User: A membrane barrel's outer wall normally meets lipid, so it offers a binder greasy side chains and few polar handles. How can a minibinder grip this outer membrane beta-barrel protein from Adhaeribacter soli?

Target: MKKVFSLLLLMAVISARATAQDYANPDYVKSDYRNNLQPASTFYLGFGGGINHYLGLIGPSVEFQLAEKITVFGGAGLGSWGSKLSFGARYYANYPGKWAFGLGYSVSSGLDHIEFDMPEGYVQNHSSTVKVPFKLKSASTVNLSALRFWTLGKARKNRFNVELGYAVSVAEDRYVIKDSNYELMPAGRYFMNVLQPGGVTLGLGFSFGMN

Starting binder: DDDERRREAIQAIFERYRDDNSDYFEVFVEALRVYFDSPSSSHSFAEYFDVVMDYFVRAVGLDVDDDDDDDLALLLLSAFKAFFRVLFSVLERA

A model of the two together, with the target as the first chain:
């Protein structure tokens, strides 16, 4: 509860400061300088990660400029549901490098075989920790995101960003218990639901302009 | 002292590229080379990442666009550093 409130306050403060900075800049100067600028680079290599992030816990990314304010991106990473591949597009509202909004698609590979040590109360008729074999099926999400960038250096070729978004499950995400002698209690099912892709996303990233 | 020499070598690379509106990717790669070539290069990747991110945090404080809130950028970049430092430490122990 308090962490969500603090995050909302932080985002509100960032938004208010961005708005105030826009008002402090004369329209003439802003129009002349920023309306005609292209991105500092047309190609970025990066890395990042986070909670339910399209790069998983950690992974590399690429981003290519397609138009003045539109890019496409892709990435791969490791997360709780195997490896993750993602791609999408971003629209940059305040070019260069401040706010962007993204729409993407991610596929988490799943795992053919993984065993979790399930503690007491997670598996029916077991009073101690037991290894339960799972198959984690492939899962896909549609990702909506808002990103805030800070550009680094006078050439503005490098960026740091934060990201907040939501991942919408495209199909029912599923796992299979590979041994029919095991059945999950509600606590065990909740644990598996937390691991599967979907929900609020939080991320951090760093990227290098290559050209 | 090997640690001090390594720090000075990395600082010299950073200083060289900073005045050039440097390509931080090349700084990253060169610092990686210096780090692994030193007698202390057996240090974990988490320690390498920590050293490199310290230089990027300094760069944000020196080179952030004058229209940006550099206090907030520094806070969030420090959070980025902390997150990945912990992540790498956990991965190395596993």
């Amino acid at each position: 509860m308090k962490k969500v409130f603090s995050l909302l306050l932080l985002m509100a403060v960032i938004s208010a400061r961005a708005t105030a900075q826009d008002y402090a800049n004369p329209d003439y100067v802003k129009s002349d300088y920023r309306n005609n600028l292209q991105p500092a680079s047309t190609f970025y290599l990066g890395f990042g990660g986070g909670i339910n992030h399209y790069l998983g816990l950690i992974g590399p990314s690429v981003e290519f400029q397609l138009a003045e304010k539109i890019t496409v991106f892709g990435g791969a990473g490791l997360g709780s549901w195997g490896s993750k591949l993602s791609f999408g597009a971003r629209y940059y509202a305040n070019y260069p490098g401040k706010w962007a909004f993204g729409l993407g698609y991610s596929v988490s590979s799943g795992l053919d075989h993984i065993e979790f040590d399930m503690p007491e109360g997670y598996v029916q008729n077991h009073s101690s920790t037991v290894k339960v074999p799972f198959k984690l099926k492939s899962a896909s999400t549609v990702n909506l995101s808002a990103l805030r960038f800070w550009t680094l250096g006078k050439a503005r070729k490098n960026r740091f960003n934060v990201e907040l978004g939501y991942a919408v499950s495209v199909a029912e995400d599923r796992y299979v218990i590979k041994d029919s002698n095991y059945e999950l209690m509600p606590a065990g099912r909740y644990f598996m639901n937390v691991l599967q892709p979907g929900g609020v996303t939080l991320g951090l990233g760093f990227s290098f302009g290559m050209n | 002292d090997d640690d001090e020499r390594r720090r000075e070598a990395i600082q010299a690379i950073f200083e060289r590229y900073r005045d050039d509106n440097s390509d931080y990717f090349e700084v990253f790669v060169e610092a990686l080379r210096v780090y692994f070539d030193s007698p202390s290069s057996s240090h974990s990747f988490a320690e390498y990442f920590d050293v490199v991110m310290d230089y990027f945090v300094r760069a944000v404080g020196l080179d952030v666009d004058d229209d940006d809130d550099d206090d907030l950028a520094l806070l969030l970049l420090s959070a980025f550093k902390a997150f990945f430092r912990v992540l790498f430490s956990v991965l190395e122990r596993a």

Reply: It starts by laying three helices against the target. All structures and outcomes here are computed predictions, not measurements. Each mutant is compared with the parent sequence, the best binder so far.

User: Should F80V/L87M bind worse than the parent sequence?

Reply: Yes, it is predicted to bind far worse. Binder Phe80 nestles among target Phe47, Phe160, Leu204 and Gly205, while binder Leu87 meets target Leu57 and Ile58. The mutant has no reliable placement. Valine may leave a cavity, though either helix 4 swap could be responsible.

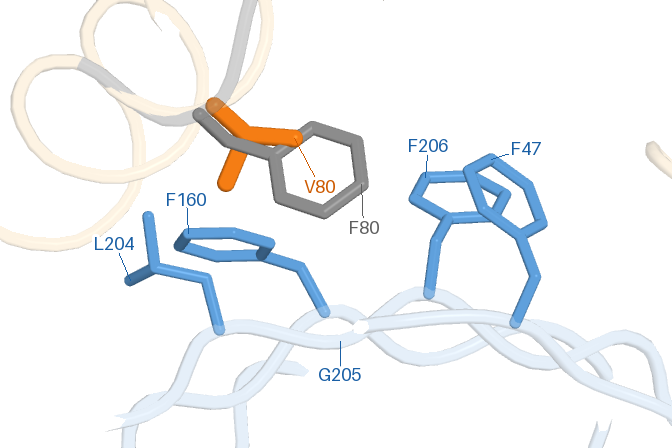
F80V on the earlier pose, with the old side chain gray, the new one orange, and target Phe47, Phe160 and Leu204 blue. Here and below, any dashes link polar atoms that lie close in one sampled model; some don't hold up in repeat predictions, and the text doesn't count them.

User: Which way does binding move with D67T/A73W?

Reply: Sharply downward, in the prediction. Binder loop residue Asp67 has no lasting partner, but Ala73 in helix 4 lies against target Trp150. Tryptophan may crowd that spot, although this pair yields no trustworthy complex to confirm it.

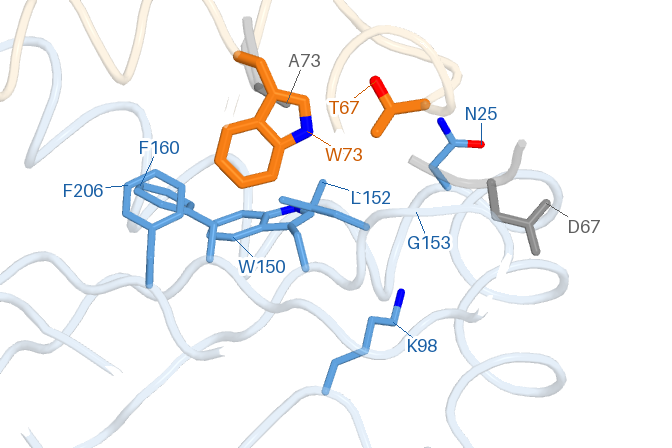
D67T/A73W with target Lys98, Trp150, Leu152 and Phe160.

User: Is Y24S worth making?

Reply: Not for binding; essentially no change is expected. In binder helix 2, Tyr24 rests on target Asn158 and Phe208, whereas serine hydrogen-bonds to that asparagine. The binder shifts, losing some contacts but gaining backbone hydrogen bonds to target Gly153 and packing against target Leu152, which may compensate. Tyrosine stays.

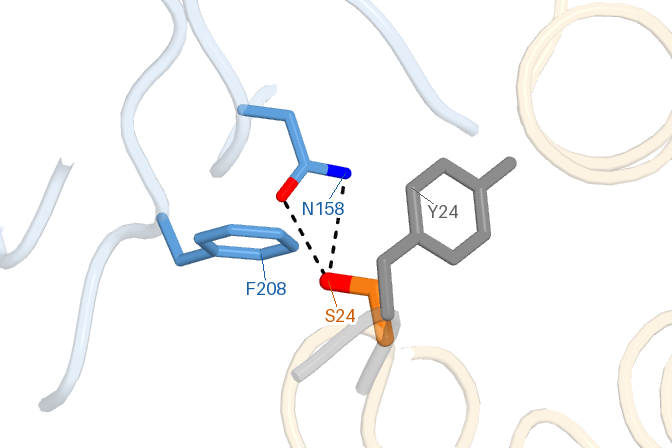
Y24S with target Asn158 and Phe208, the old binder overlaid on the new pose.

User: Would N21S/D68E weaken binding?

Reply: No, predicted binding is about the same. Binder loop position 21 loses target Lys154, while the longer Glu68 in helix 4 gains a salt bridge to target Lys98. Extra packing appears near the target's N-terminus, yet brings no net benefit, so neither swap is kept.

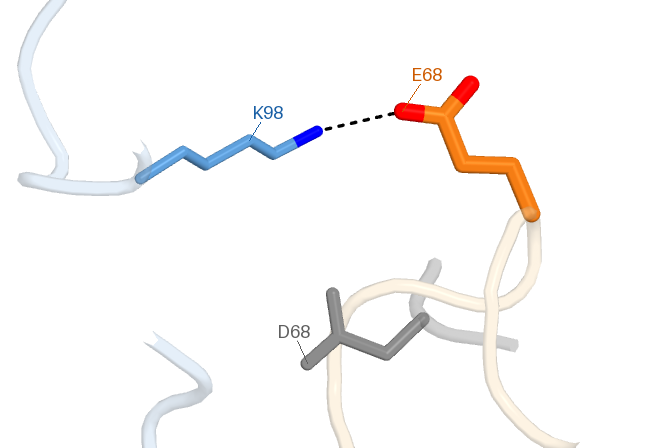
D68E with target Lys98, the old binder overlaid on the new pose.

User: In which direction does F84D take binding?

Reply: Steeply downward, as modelled. Phe84 in binder helix 4 covers target Gly48 and Ile58, and with aspartate no convincing complex forms. Burying a carboxylate on this nonpolar patch probably strips away its water with nothing in return.

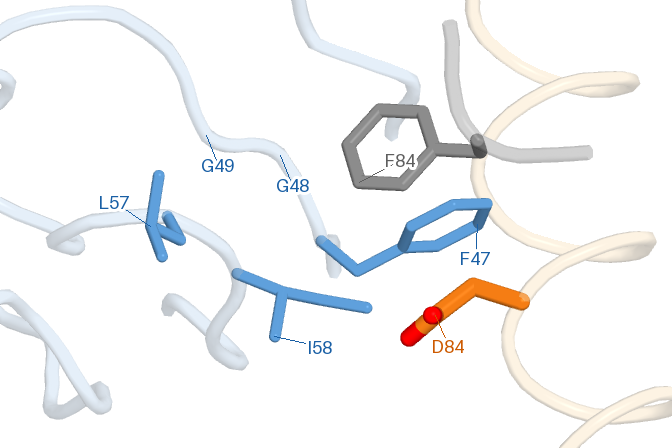
F84D on the earlier pose, with target Phe47, Gly48 and Ile58.

User: What about A73I/F88W, is it worthwhile?

Reply: Probably not; binding is predicted to fall. Along binder helix 4, Ala73 touches target Trp150 and Phe88 touches target Ile58. Both side chains grow, and the binder's placement becomes uncertain. Either may fit poorly despite remaining hydrophobic.

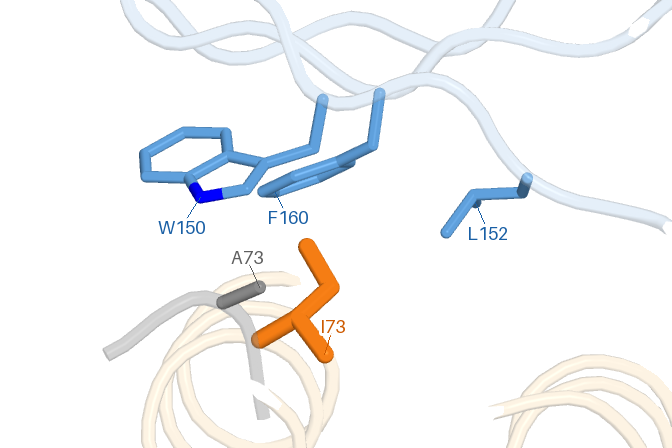
A73I with target Trp150, Leu152 and Phe160.

User: Should D65E/D67Y bind less well than the parent sequence?

Reply: Yes, weaker binding is expected. Binder Asp65 forms a salt bridge with target Arg156, while its loop neighbour Asp67 has no regular contact. Glutamate keeps the charge, and without a dependable mutant structure the contacts leave the decline unexplained.

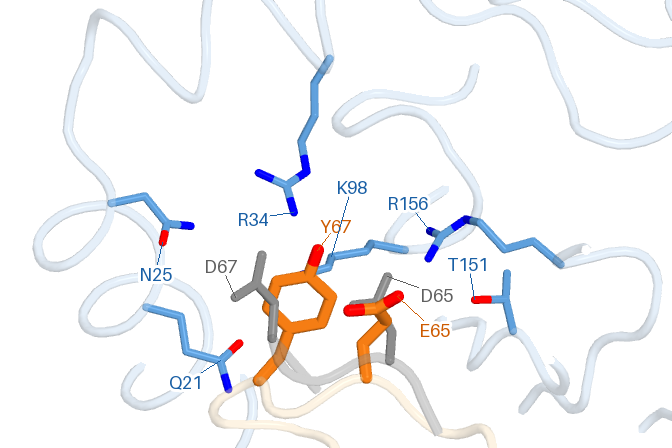
D65E/D67Y on the earlier pose, with target Lys98, Thr151 and Arg156.

User: Does binding go up or down with F28D/D68N?

Reply: Far down, according to the prediction. Phe28 in binder helix 2 leans on target Phe208, whereas binder Asp68 holds nothing consistently. The mutant finds no clear seat. Trading an aromatic contact for a charge is the likelier cause, though the swaps are not separated.

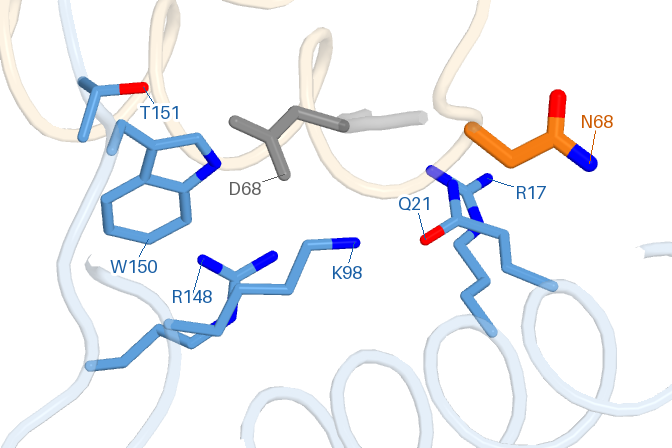
D68N on the earlier pose, with target Lys98, Arg148 and Trp150.

User: I'm thinking about F56I/F84L. Worth it?

Reply: Probably, yes. A large gain in binding is predicted, and this becomes the parent sequence. In binder helix 3, Phe56 meets target Phe206 and Phe208, and isoleucine keeps only the former. Binder Leu84 just grazes target Phe47 and Ile58, where phenylalanine covered Gly48 and Ile58. Contacts with target Gly153, Lys154 and Arg156 also disappear. These losses do not explain the gain; perhaps smaller hydrophobic groups let the helices settle better.

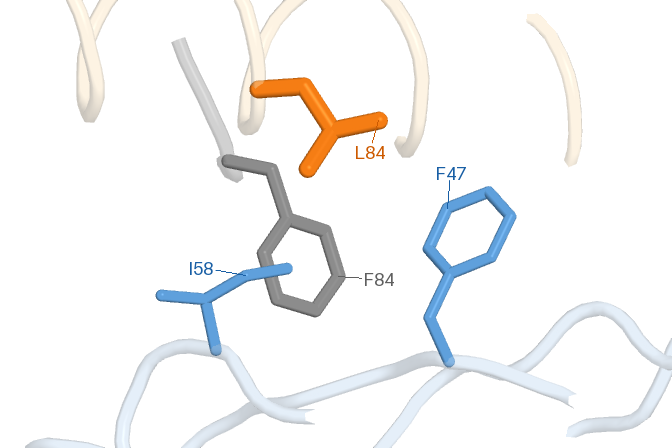
F84L with target Phe47 and Ile58, the old binder overlaid on the new pose.

User: Is F25Q likely to bind worse than this parent sequence?

Reply: Yes, much worse in the prediction. Phe25 in binder helix 2 now spans target Val13, Arg17, Leu45, Phe208 and Met210. Glutamine retains only Phe208, and binder Leu77 and Phe88 lose target Phe206 and Ile58, respectively. A polar amide seems ill suited to this mostly oily patch.

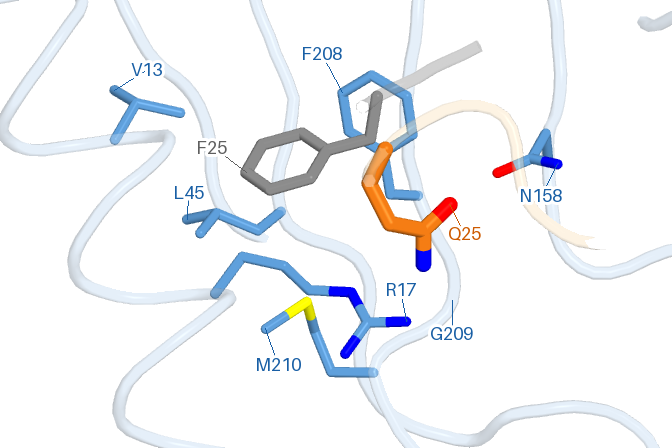
F25Q with target Val13, Arg17, Leu45, Phe208 and Met210.

User: Which direction for Y35F/L76I?

Reply: Downward: computed binding deteriorates greatly. Binder Tyr35 makes no persistent target contact, but Leu76 in helix 4 fits among target Trp150, Phe160, Val162 and Leu204. The mutant cannot be placed reliably. Isoleucine branches nearer the backbone and may spoil that fit, though losing the tyrosine hydroxyl could also matter.

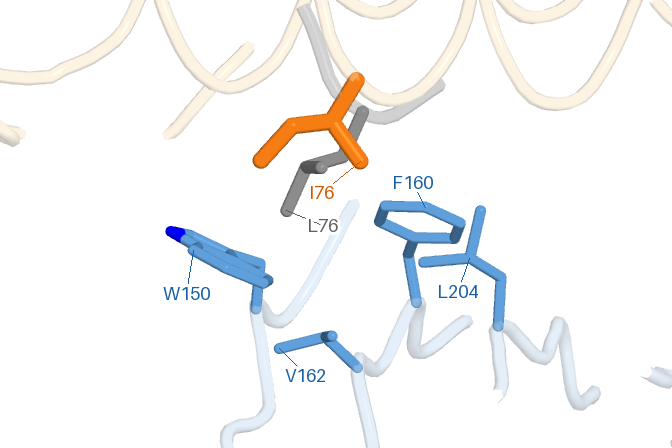
L76I on the earlier pose, with target Trp150, Phe160, Val162 and Leu204.

User: Would A73K pay off?

Reply: Probably not; a large drop in binding is predicted. Lysine still touches target Trp150, as alanine does, but binder Leu77 loses target Phe206. A charge beside this hydrophobic cluster is plausibly costly even when the contact survives.

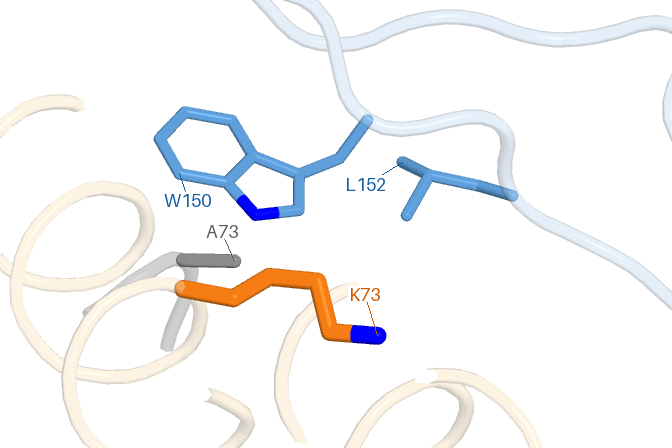
A73K with target Trp150 and Leu152.

User: Should I expect weaker binding from F25L/F88V?

Reply: Yes, far weaker as modelled, with no credible bound arrangement. Binder Phe25 covers the patch around target Phe208 and Met210, and binder Phe88 meets target Ile58. Shrinking both may loosen two separate footholds, but their shares of the loss are unknown.

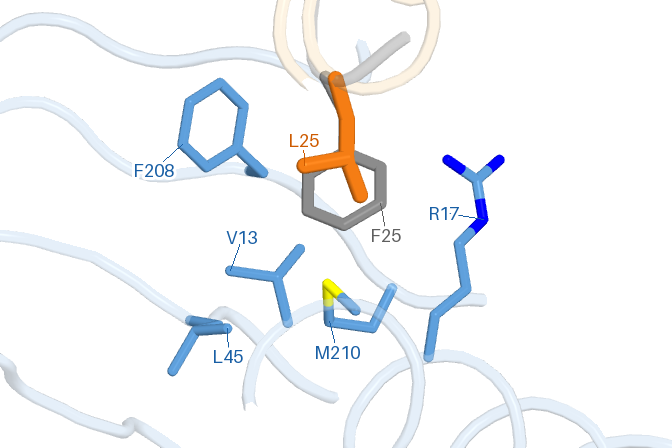
F25L with target Val13, Leu45, Phe208 and Met210.

User: Where does A73L move binding?

Reply: Upward: predicted binding improves, and the swap joins the parent sequence. Leucine keeps alanine's contact with target Trp150 and also reaches target Phe160. The binder repositions, its Asp69 hydrogen-bonding to target Trp150 and its Phe83 meeting target Gly49. Leucine seems to offer reach without lysine's charge. Tryptophan and isoleucine may have less suitable shapes, but each comes with a second swap.

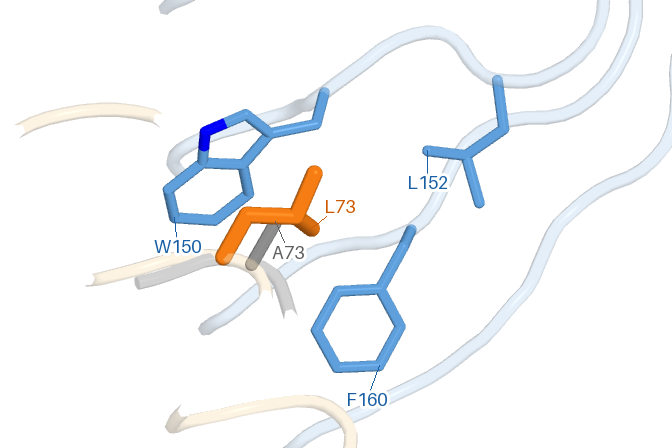
A73L with target Trp150, Leu152 and Phe160.

User: Is L76F/F88Y worth a try?

Reply: Probably not; binding is expected to fall steeply, and the mutant's position is unresolved. A ring may overfill the space binder Leu76 occupies between target Trp150, Phe160, Val162 and Leu204. Alternatively, a hydroxyl at binder position 88 may sit badly near target Ile58.

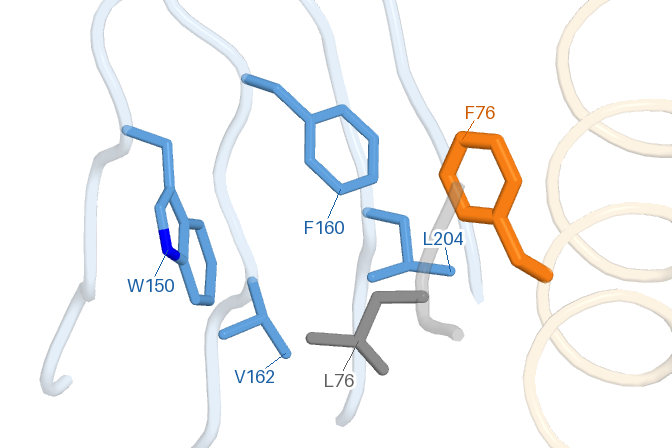
L76F on the earlier pose, with target Trp150, Phe160, Val162 and Leu204.

User: Should F25L/F83Y bind worse than the parent sequence?

Reply: No, it is predicted to bind better, and both swaps are kept. In binder helix 4, Phe83 lies against target Gly49 and Leu57. Tyrosine stays on Gly49 and hydrogen-bonds to the backbone of target Gly50 and Leu57. Binder Leu25 holds target Phe208 and Met210 but gives up Arg17 and Leu45. As the binder shifts, its Phe45 meets target Phe5 and its Asp69 rests against target Trp150. The new hydrogen bonds may drive the gain, though neither swap is isolated. Leucine's acceptance here suggests that F88V contributes to the F25L/F88V loss.

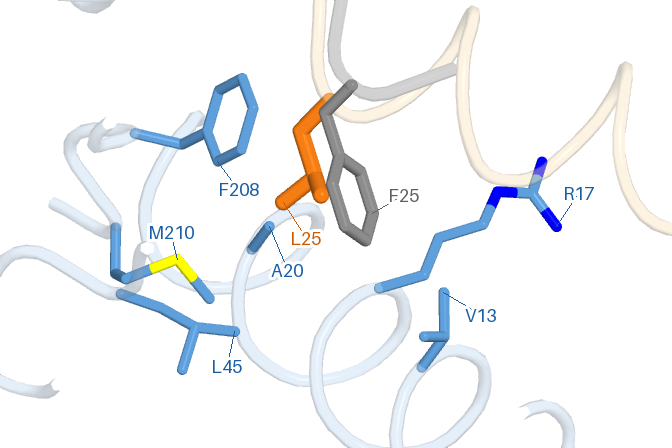
F25L with target Arg17, Leu45, Phe208 and Met210.

User: Which design comes out best, and what does this target want?

Reply: The best carries F25L/F56I/A73L/F83Y/F84L. Its interface is modelled with confidence, and it is predicted to bind far better than the start.

Final binder: DDDERRREAIQAIFERYRDDNSDYLEVFVEALRVYFDSPSSSHSFAEYFDVVMDYIVRAVGLDVDDDDDDDLLLLLLSAFKAYLRVLFSVLERA

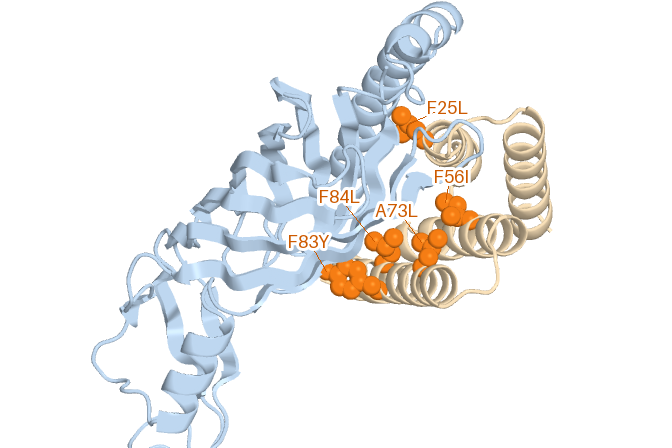
The final complex, with the target pale blue, the binder pale orange and side chains that differ from the start as orange spheres.

The predictions favor a broad, closely fitted hydrophobic face. Binder helix 4 supplies its centre: Leu72, Leu73, Leu76, Leu77 and Phe80 cover target Trp150, Phe160, Leu204, Phe206 and Phe47. Binder Leu87 and Phe88 extend it to target Ile58, while binder Leu25, Phe28 and Ile56 surround target Phe206 and Phe208.

Leucine at binder position 73 has the clearest individual support. Medium aliphatic side chains suit positions 25, 56 and 84, and tyrosine suits 83, on the evidence of paired swaps. Polar groups appear to fit where they have partners, as binder Tyr83 does with the target backbone and binder Asp69 with target Arg148 and Trp150.

The predictions argue against lysine at binder position 73, aspartate at 84 and glutamine at 25. Less directly, they discourage placing a charge at 28, shrinking Phe80, or reshaping Leu76 and Phe88.